Scientist: The target is a histidine kinase/HSP90-like ATPase domain-containing protein from Bacillota: MNRTYKLIVDNISENISLVRLNTSFIASRLDFNIEEIEDIKVSVSEAVNYQLNISEKTEIEFLITNNEIQIDVINENLHKKEMNGTSDKFAKMILETLMDKVVFGEKKIHLSKKLKD

The starting nanobody, numbered sequentially along the chain like the target, is: QVQLQESGGGLVQPGGSLRLSCAASGRLSKIHLDSWFRQAPGKEREFVATATWDGKNTFYADSVQGRFTVSRDNAKNTVYLQMNSLKPEDTAVYYCAIIEYDPRMLRIDYWGQGTQVTVSS

Predicted complex (target, then binder):
Amino acid sequence: MNRTYKLIVDNISENISLVRLNTSFIASRLDFNIEEIEDIKVSVSEAVNYQLNISEKTEIEFLITNNEIQIDVINENLHKKEMNGTSDKFAKMILETLMDKVVFGEKKIHLSKKLKD
Amino acid sequence: QVQLQESGGGLVQPGGSLRLSCAASGRLSKIHLDSWFRQAPGKEREFVATATWDGKNTFYADSVQGRFTVSRDNAKNTVYLQMNSLKPEDTAVYYCAIIEYDPRMLRIDYWGQGTQVTVSS
Repeated sequence: MNRTYKLIVDNISENISLVRLNTSFIASRLDFNIEEIEDIKVSVSEAVNYQLNISEKTEIEFLITNNEIQIDVINENLHKKEMNGTSDKFAKMILETLMDKVVFGEKKIHLSKKLKD
Repeated sequence: QVQLQESGGGLVQPGGSLRLSCAASGRLSKIHLDSWFRQAPGKEREFVATATWDGKNTFYADSVQGRFTVSRDNAKNTVYLQMNSLKPEDTAVYYCAIIEYDPRMLRIDYWGQGTQVTVSS
């Protein structure tokens, strides 16, 4: 049974704690352990921080399947972000270490994590 | 606070190898990057290599790709930079840096004092 959640907040640093809280609640729908939930929360926070101040709103879509959480951090202006060499690479490395799949698209950052068997 | 101490620098001939060590003391959060930078005389500090805490994701400057390897020994809380096929242009002071994120995603950068590497015939 698939469930979808959508969160739209002002794209300001003060709202990152709200994003983390909602992410924790949504991820807890699956049997992730505490460490995995924290990794998901950190990953969503980093993706929001990566595109902070590029647009007025942060839009996040969550998809929960039987064994996977998929998260899209959506920003129409993401392709316009001026790349900052090593800092941007470090962000990508952190995300790729914490999540099973990370895709930087033109208008979103896609993240997913599967339950382990 | 985390303190970093580099060692292993020295004089080496072109084509030679050196391994730098960076011992970290103090408590590190799980989520951090183990990084190396260098600064040649009269030049700005430049990125060399980085790895995630689990060693599975790495990134190297083009000038050292294929010659340098970053690694970590978690038991010793020590970061290494293996430098092979050294060239005179690798001459610089090498700095260990650890970049960590606390639970509120505040970025904290720790730096060592540096160790001199000189590649000369």

Colleague: Every structure and effect here is computed by comparing predicted interfaces, and none is measured.

Scientist: The binder's I31, in CDR1, rests against the target's V42 and L98. True or false: I31W strengthens predicted binding.

Colleague: False; predicted binding gets weaker, so the starting design remains the reference. Tryptophan only grazes the target's D39, the pose shifts, and the binder's K30 loses its salt bridge to D39. The ring is probably too bulky here.

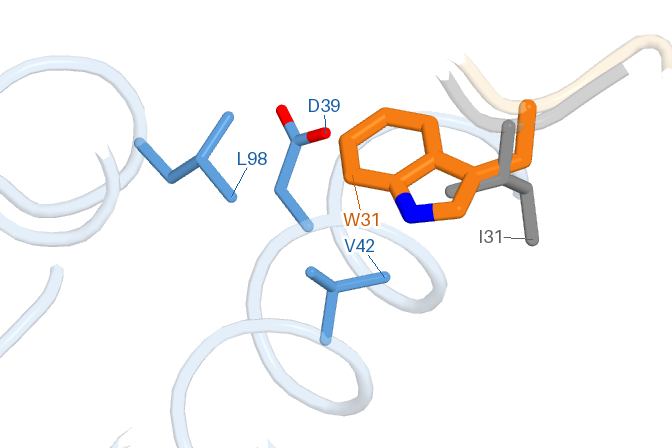
I31W near target D39, V42 and L98, with the old binder overlaid on the new pose, the old side chain gray, the new one orange and target residues blue. These views use one predicted model apiece and draw its polar contacts as dashes; a bond that most other predictions lack is treated as absent in the text.

Scientist: The next round combines T52A in CDR2 with E100Q and M105L in CDR3. T52 touches target M93 and T97, E100 has no steady partner, and M105 meets target V42, S45 and E46. Would ordering this give me a better binder?

Colleague: Yes, a better binder by prediction, and it becomes the reference. A52 keeps T97, L105 keeps S45, and Q100 stays unengaged. The binder's L33, W53 and D54 gain contacts with target M93, I94 and T97, respectively. A smaller residue 52 may let CDR2 settle closer, but no single mutation can take the credit.

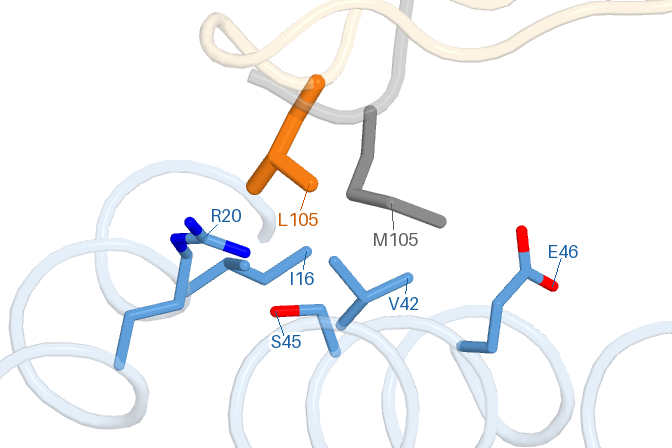
M105L with target I16, R20, V42, S45 and E46.

Scientist: In CDR2, A52 touches target T97, T58 brushes M93, and F59 lies against K89 and M93. Do A52N, T58Y and F59W together do anything to binding?

Colleague: Yes, they greatly weaken it in the model. N52 hardly reaches T97, neither new ring finds a steady partner, and the binder's W53 loses target I94. Three larger side chains may keep the loop from seating.

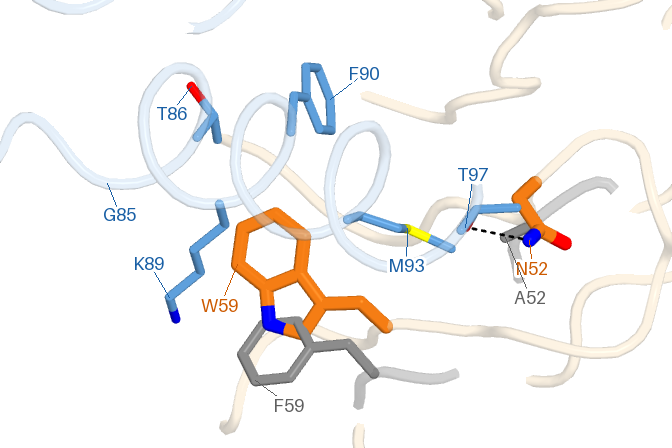
F59W and A52N with target K89, F90, M93 and T97.

Scientist: The binder's R104, in CDR3, has no lasting target contact. True or false: R104G strengthens binding.

Colleague: False; predicted binding is essentially unchanged, and the reference keeps arginine. Glycine makes no steady contact either, so this side chain seems to contribute little.

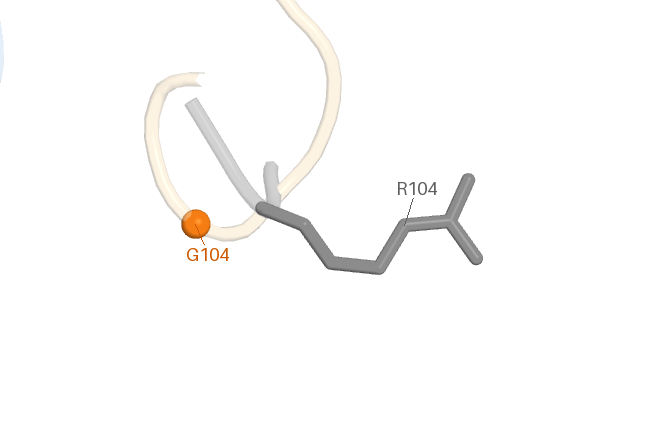
R104G, with no target residue close enough to draw.

Scientist: Would ordering A51Q, W53L and F59Y together improve on the reference? In CDR2, A51 skims target M93, W53 covers I94, T97 and L98, and F59 meets K89 and M93.

Colleague: No, expect a far worse binder. The model cannot place it reliably, so there are no new contacts to read. Shrinking W53 could cost nonpolar packing, but this round cannot separate the mutations.

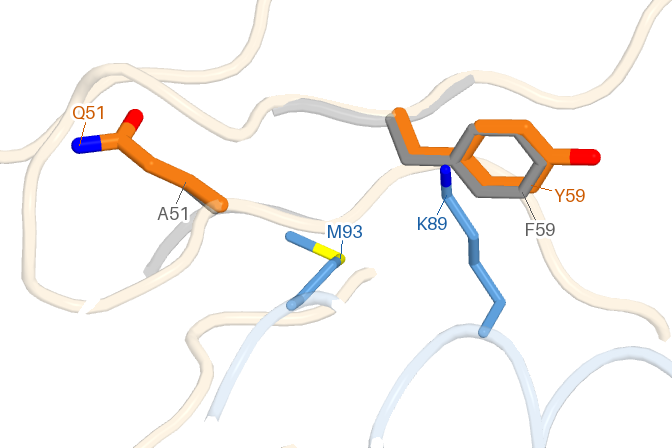
F59Y and A51Q near target K89 and M93, with the variant overlaid on the earlier pose.

Scientist: L33, in CDR1, sits against target F90, M93 and I94. Does L33M do anything to binding at all?

Colleague: Yes, it sharply weakens predicted binding. Methionine keeps M93 and I94 but loses F90, and the binder's N57 loses hydrogen bonds to target E96 and the M93 backbone. Both side chains are nonpolar, so leucine's branched shape probably matters.

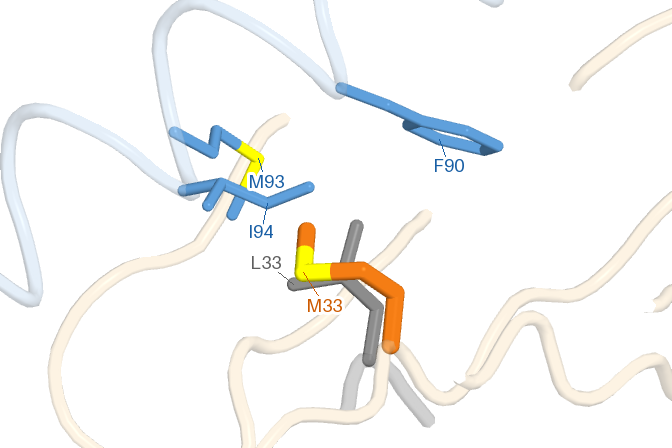
L33M with target F90, M93 and I94.

Scientist: True or false: W53L alone, replacing the CDR2 ring against target I94, T97 and L98, strengthens binding.

Colleague: False; computed binding gets much weaker, and no reliable pose emerges. Leucine presumably cannot cover the helix surface that tryptophan's broad ring spans. This mutation could by itself explain the earlier triple's loss.

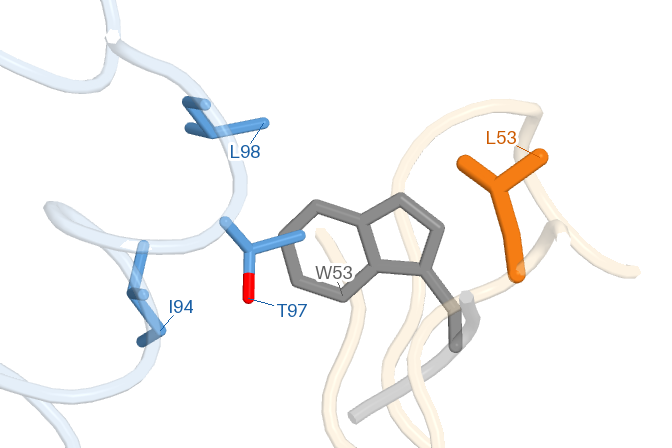
W53L with target I94, T97 and L98.

Scientist: K30, in CDR1, forms salt bridges with target E35 and D39. Would ordering K30I give me a better binder?

Colleague: No, a much worse one, as predicted. Isoleucine finds no steady partner, and the binder's F47 and T50 lose target F90. The acidic patch appears to need a positive charge, which may also steady the whole pose.

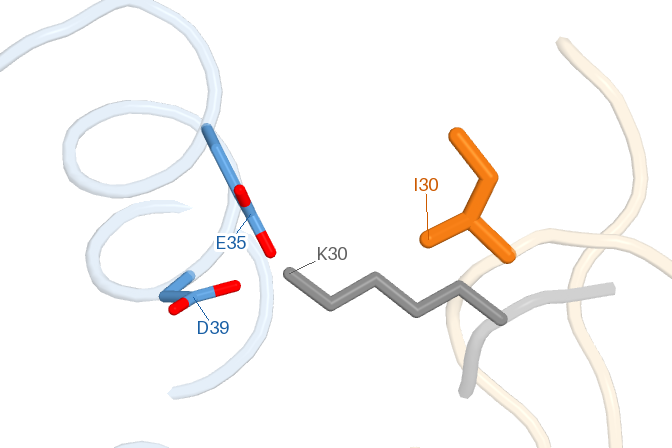
K30I with target E35 and D39.

Scientist: Take I31W, N57L and R107L together. I31 contacts target V42 and L98. N57, in CDR2, hydrogen-bonds to E96, T97 and the M93 backbone, while R107, in CDR3, grazes S87 and F90. Does binding change?

Colleague: Yes, it is predicted to weaken greatly, with no trustworthy pose. I31W was already unfavorable alone, and leucine cannot make asparagine's side-chain hydrogen bonds, but each mutation's share is unknown.

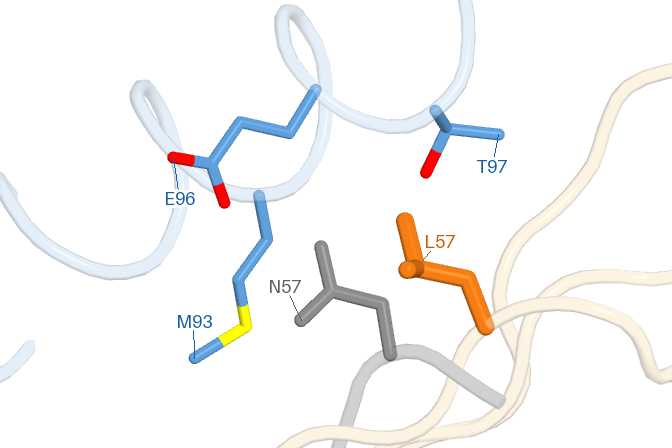
N57L with target M93, E96 and T97.

Scientist: I99, in CDR3, leans on the target's F90. True or false: I99F strengthens binding.

Colleague: False; modelled binding stays about the same, so isoleucine stays. Phenylalanine also contacts F90, suggesting that either nonpolar shape serves.

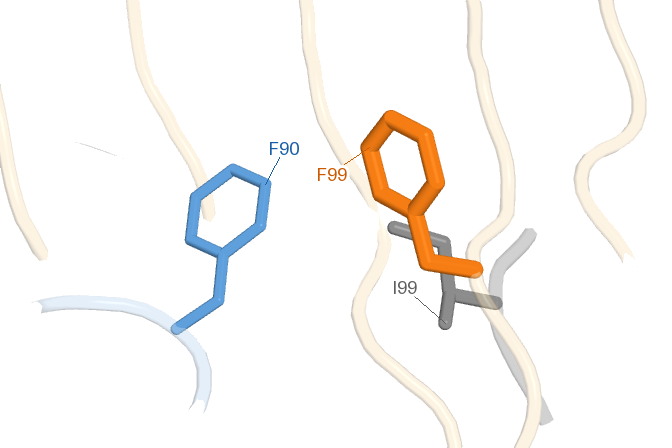
I99F with target F90.

Scientist: Y101, also in CDR3, lies against target E46 and I94. Would ordering Y101N get me a better binder?

Colleague: No, an equivalent binder by prediction, and the reference keeps tyrosine. Asparagine only brushes target V42, E46 and I94, so the ring's packing seems dispensable in this design.

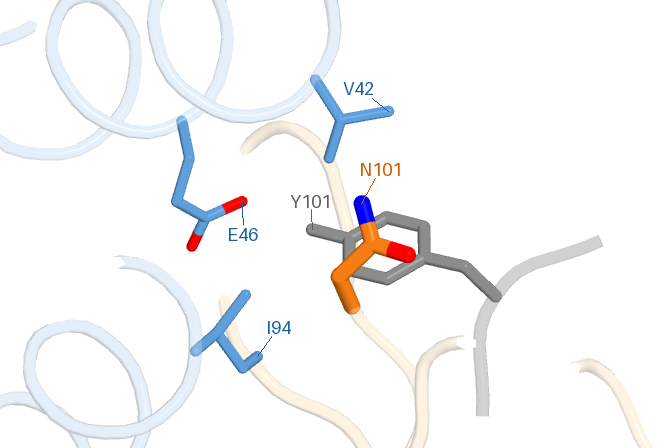
Y101N near target V42, E46 and I94, with the old binder overlaid on the new pose.

Scientist: In CDR2, D54 touches target T97, T58 grazes M93, and F59 contacts K89 and M93. Do D54V, T58P and F59Y together affect binding?

Colleague: Yes, computed binding falls steeply. Y59 hydrogen-bonds to target E96, but V54 and P58 have no steady contacts, the pose moves, and the binder's K30 loses both salt bridges. Proline may distort the backbone, though that isn't isolated.

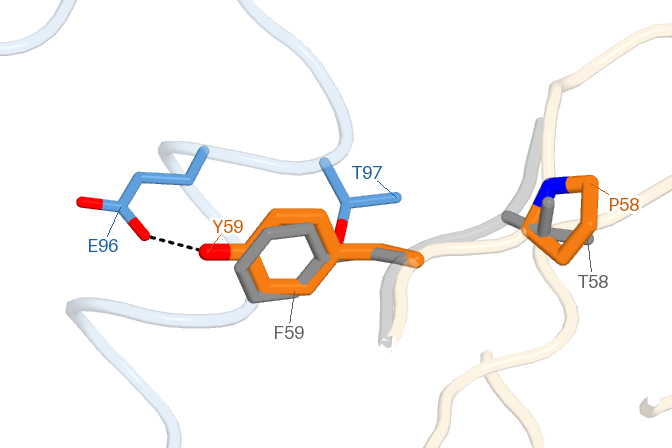
F59Y and T58P near target E96 and T97, with the old binder overlaid on the new pose.

Scientist: D109, in CDR3, has no steady contact with the target. True or false: D109E strengthens binding.

Colleague: True, predicted binding improves, and this becomes the reference. E109 has no steady target contact either. Elsewhere, the binder's R107 gains a hydrogen bond to target S87 and Y101 reaches V42, while the L33 contact with M93 and the N57 bond to E96 disappear. The effect looks indirect, perhaps through repositioning CDR3.

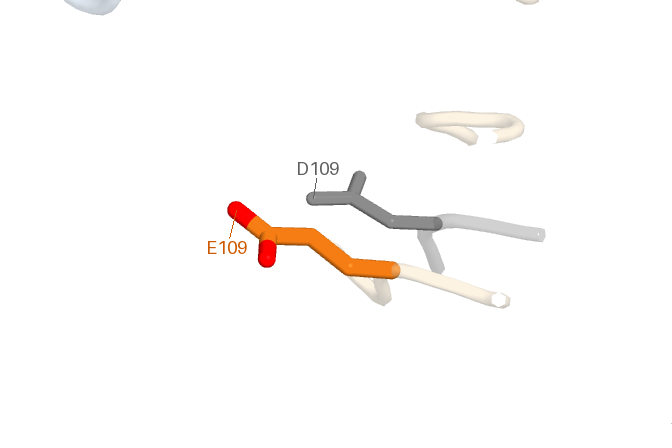
D109E, with no target residue near enough to show.

Scientist: Would ordering L33N, T58Q and Y101S together give me a better binder? L33 contacts target F90 and I94, and T58 skims M93. Y101 touches V42 and I94 and hydrogen-bonds to E46.

Colleague: No, a far worse one in the prediction, with no dependable pose. Since L33 was sensitive even to methionine and Y101 tolerated asparagine, I suspect the polar residue at 33 most, without proof.

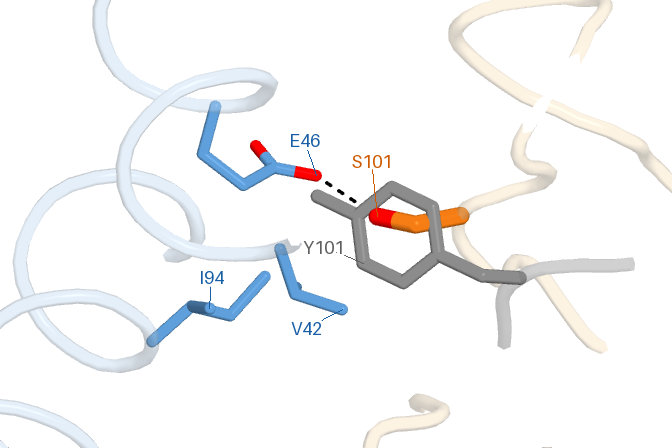
Y101S with target V42, E46 and I94.

Scientist: The binder's R107 now forms a salt bridge with target E46 and a hydrogen bond to S87. Does R107E do anything to binding?

Colleague: Yes, it weakens predicted binding. Glutamate holds neither partner, and the binder's Y101 and L105 lose target V42. A negative charge near E46 is probably repelled, loosening CDR3.

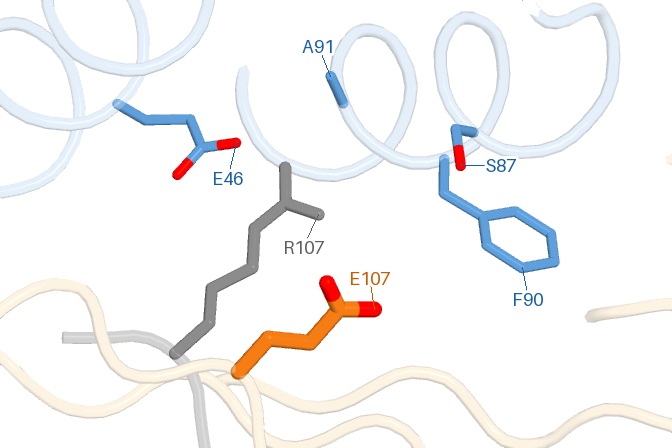
R107E with target E46, S87, F90 and A91.

Scientist: Back to the binder's K30, paired with target E35 and D39. True or false: K30R strengthens binding.

Colleague: True, modelled binding improves, making this the reference. Arginine keeps both salt bridges, adds one to target E38, and both rests against E35 and hydrogen-bonds to its backbone. The binder's I31 also reaches E38. Arginine's broad charged head likely engages more of the acidic cluster than lysine can.

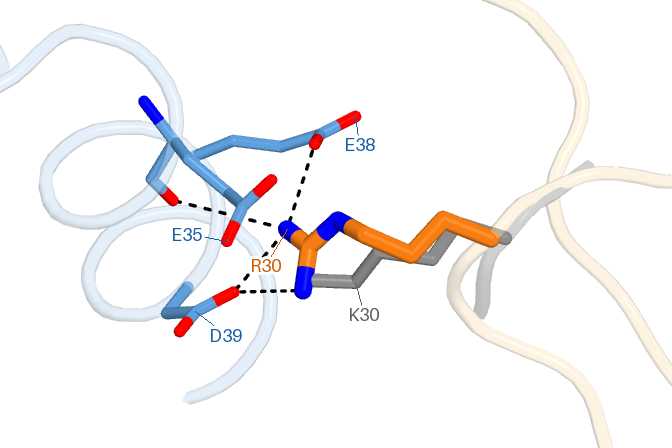
K30R with target E35, E38 and D39.

Scientist: S29, in CDR1, has no steady target partner. Would ordering S29F improve on what I have?

Colleague: No, expect an equivalent binder, so serine stays. Phenylalanine finds no partner either, and contacts elsewhere merely reshuffle. Added bulk seems to offer little without a surface to meet.

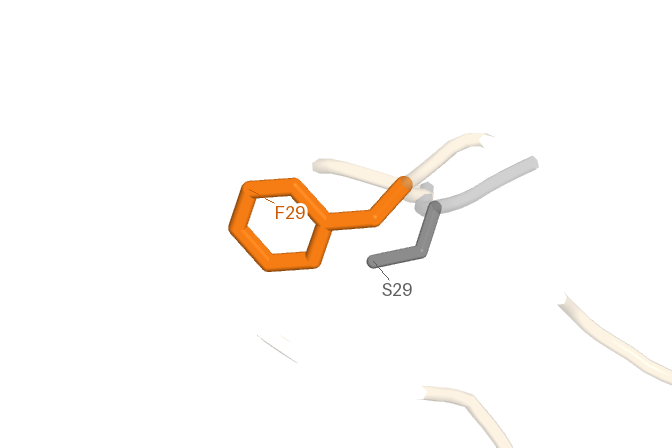
S29F, with no target residue within drawing range.

Scientist: I31 contacts target E38, V42 and L98. S35, also in CDR1, grazes F90, and A52 touches T97. Do I31L, S35R and A52L together change binding?

Colleague: Yes, they weaken it greatly in the prediction. L31 keeps the same partners, R35 meets F90, and L52 touches M93 and I94 instead of T97. However, the binder's L33 loses target I94, F37 loses F90, and T50 loses M93. The larger residues at 35 and 52 may crowd out existing packing, though neither is isolated.

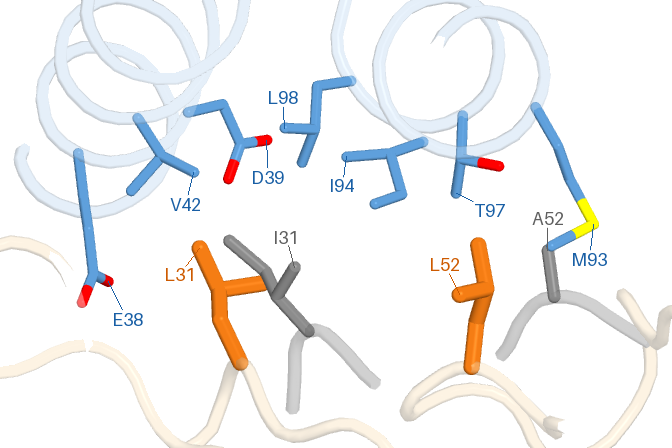
I31L and A52L with target E38, V42, M93, I94, T97 and L98.

Scientist: Which design comes out best overall?

Colleague: The one carrying K30R, T52A, E100Q, M105L and D109E. Its interface is confidently modelled, and it is predicted to bind far better than the start: QVQLQESGGGLVQPGGSLRLSCAASGRLSRIHLDSWFRQAPGKEREFVATAAWDGKNTFYADSVQGRFTVSRDNAKNTVYLQMNSLKPEDTAVYYCAIIQYDPRLLRIEYWGQGTQVTVSS

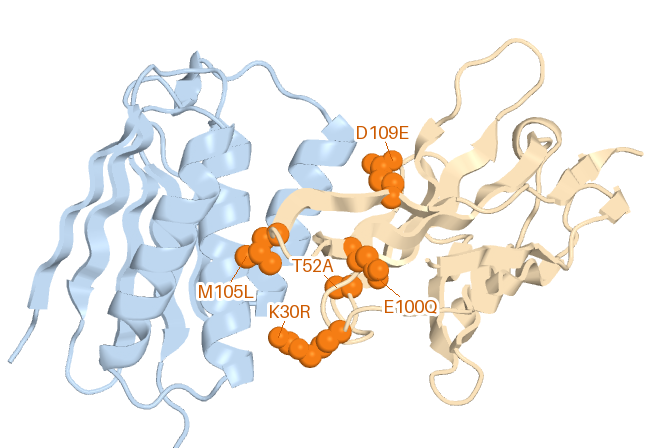
The final complex, with the target pale blue, the binder pale orange and side chains that differ from the start as orange spheres.

Scientist: What does this target want from a binder?

Colleague: The predictions favor well-fitted nonpolar packing on the helical face bearing target F90, M93, I94, T97 and L98. That means branched leucine at binder position 33, broad tryptophan at 53, and isoleucine rather than tryptophan at 31. Framework F37 and F47, along with T50 and F59, add packing, and N57 supplies hydrogen bonds. Small alanine at 52 and leucine at 105 fit, though their benefit was never isolated.

They also favor positive charges facing the target's acids: arginine at binder position 30 for E35, E38 and D39, and at 107 for E46. Glutamate at 109 seems to help indirectly, while 29, 99, 101 and 104 tolerated their single mutations. The predictions argue against removing or reversing those positive charges, shrinking W53, reshaping L33, or crowding CDR2 with several larger side chains.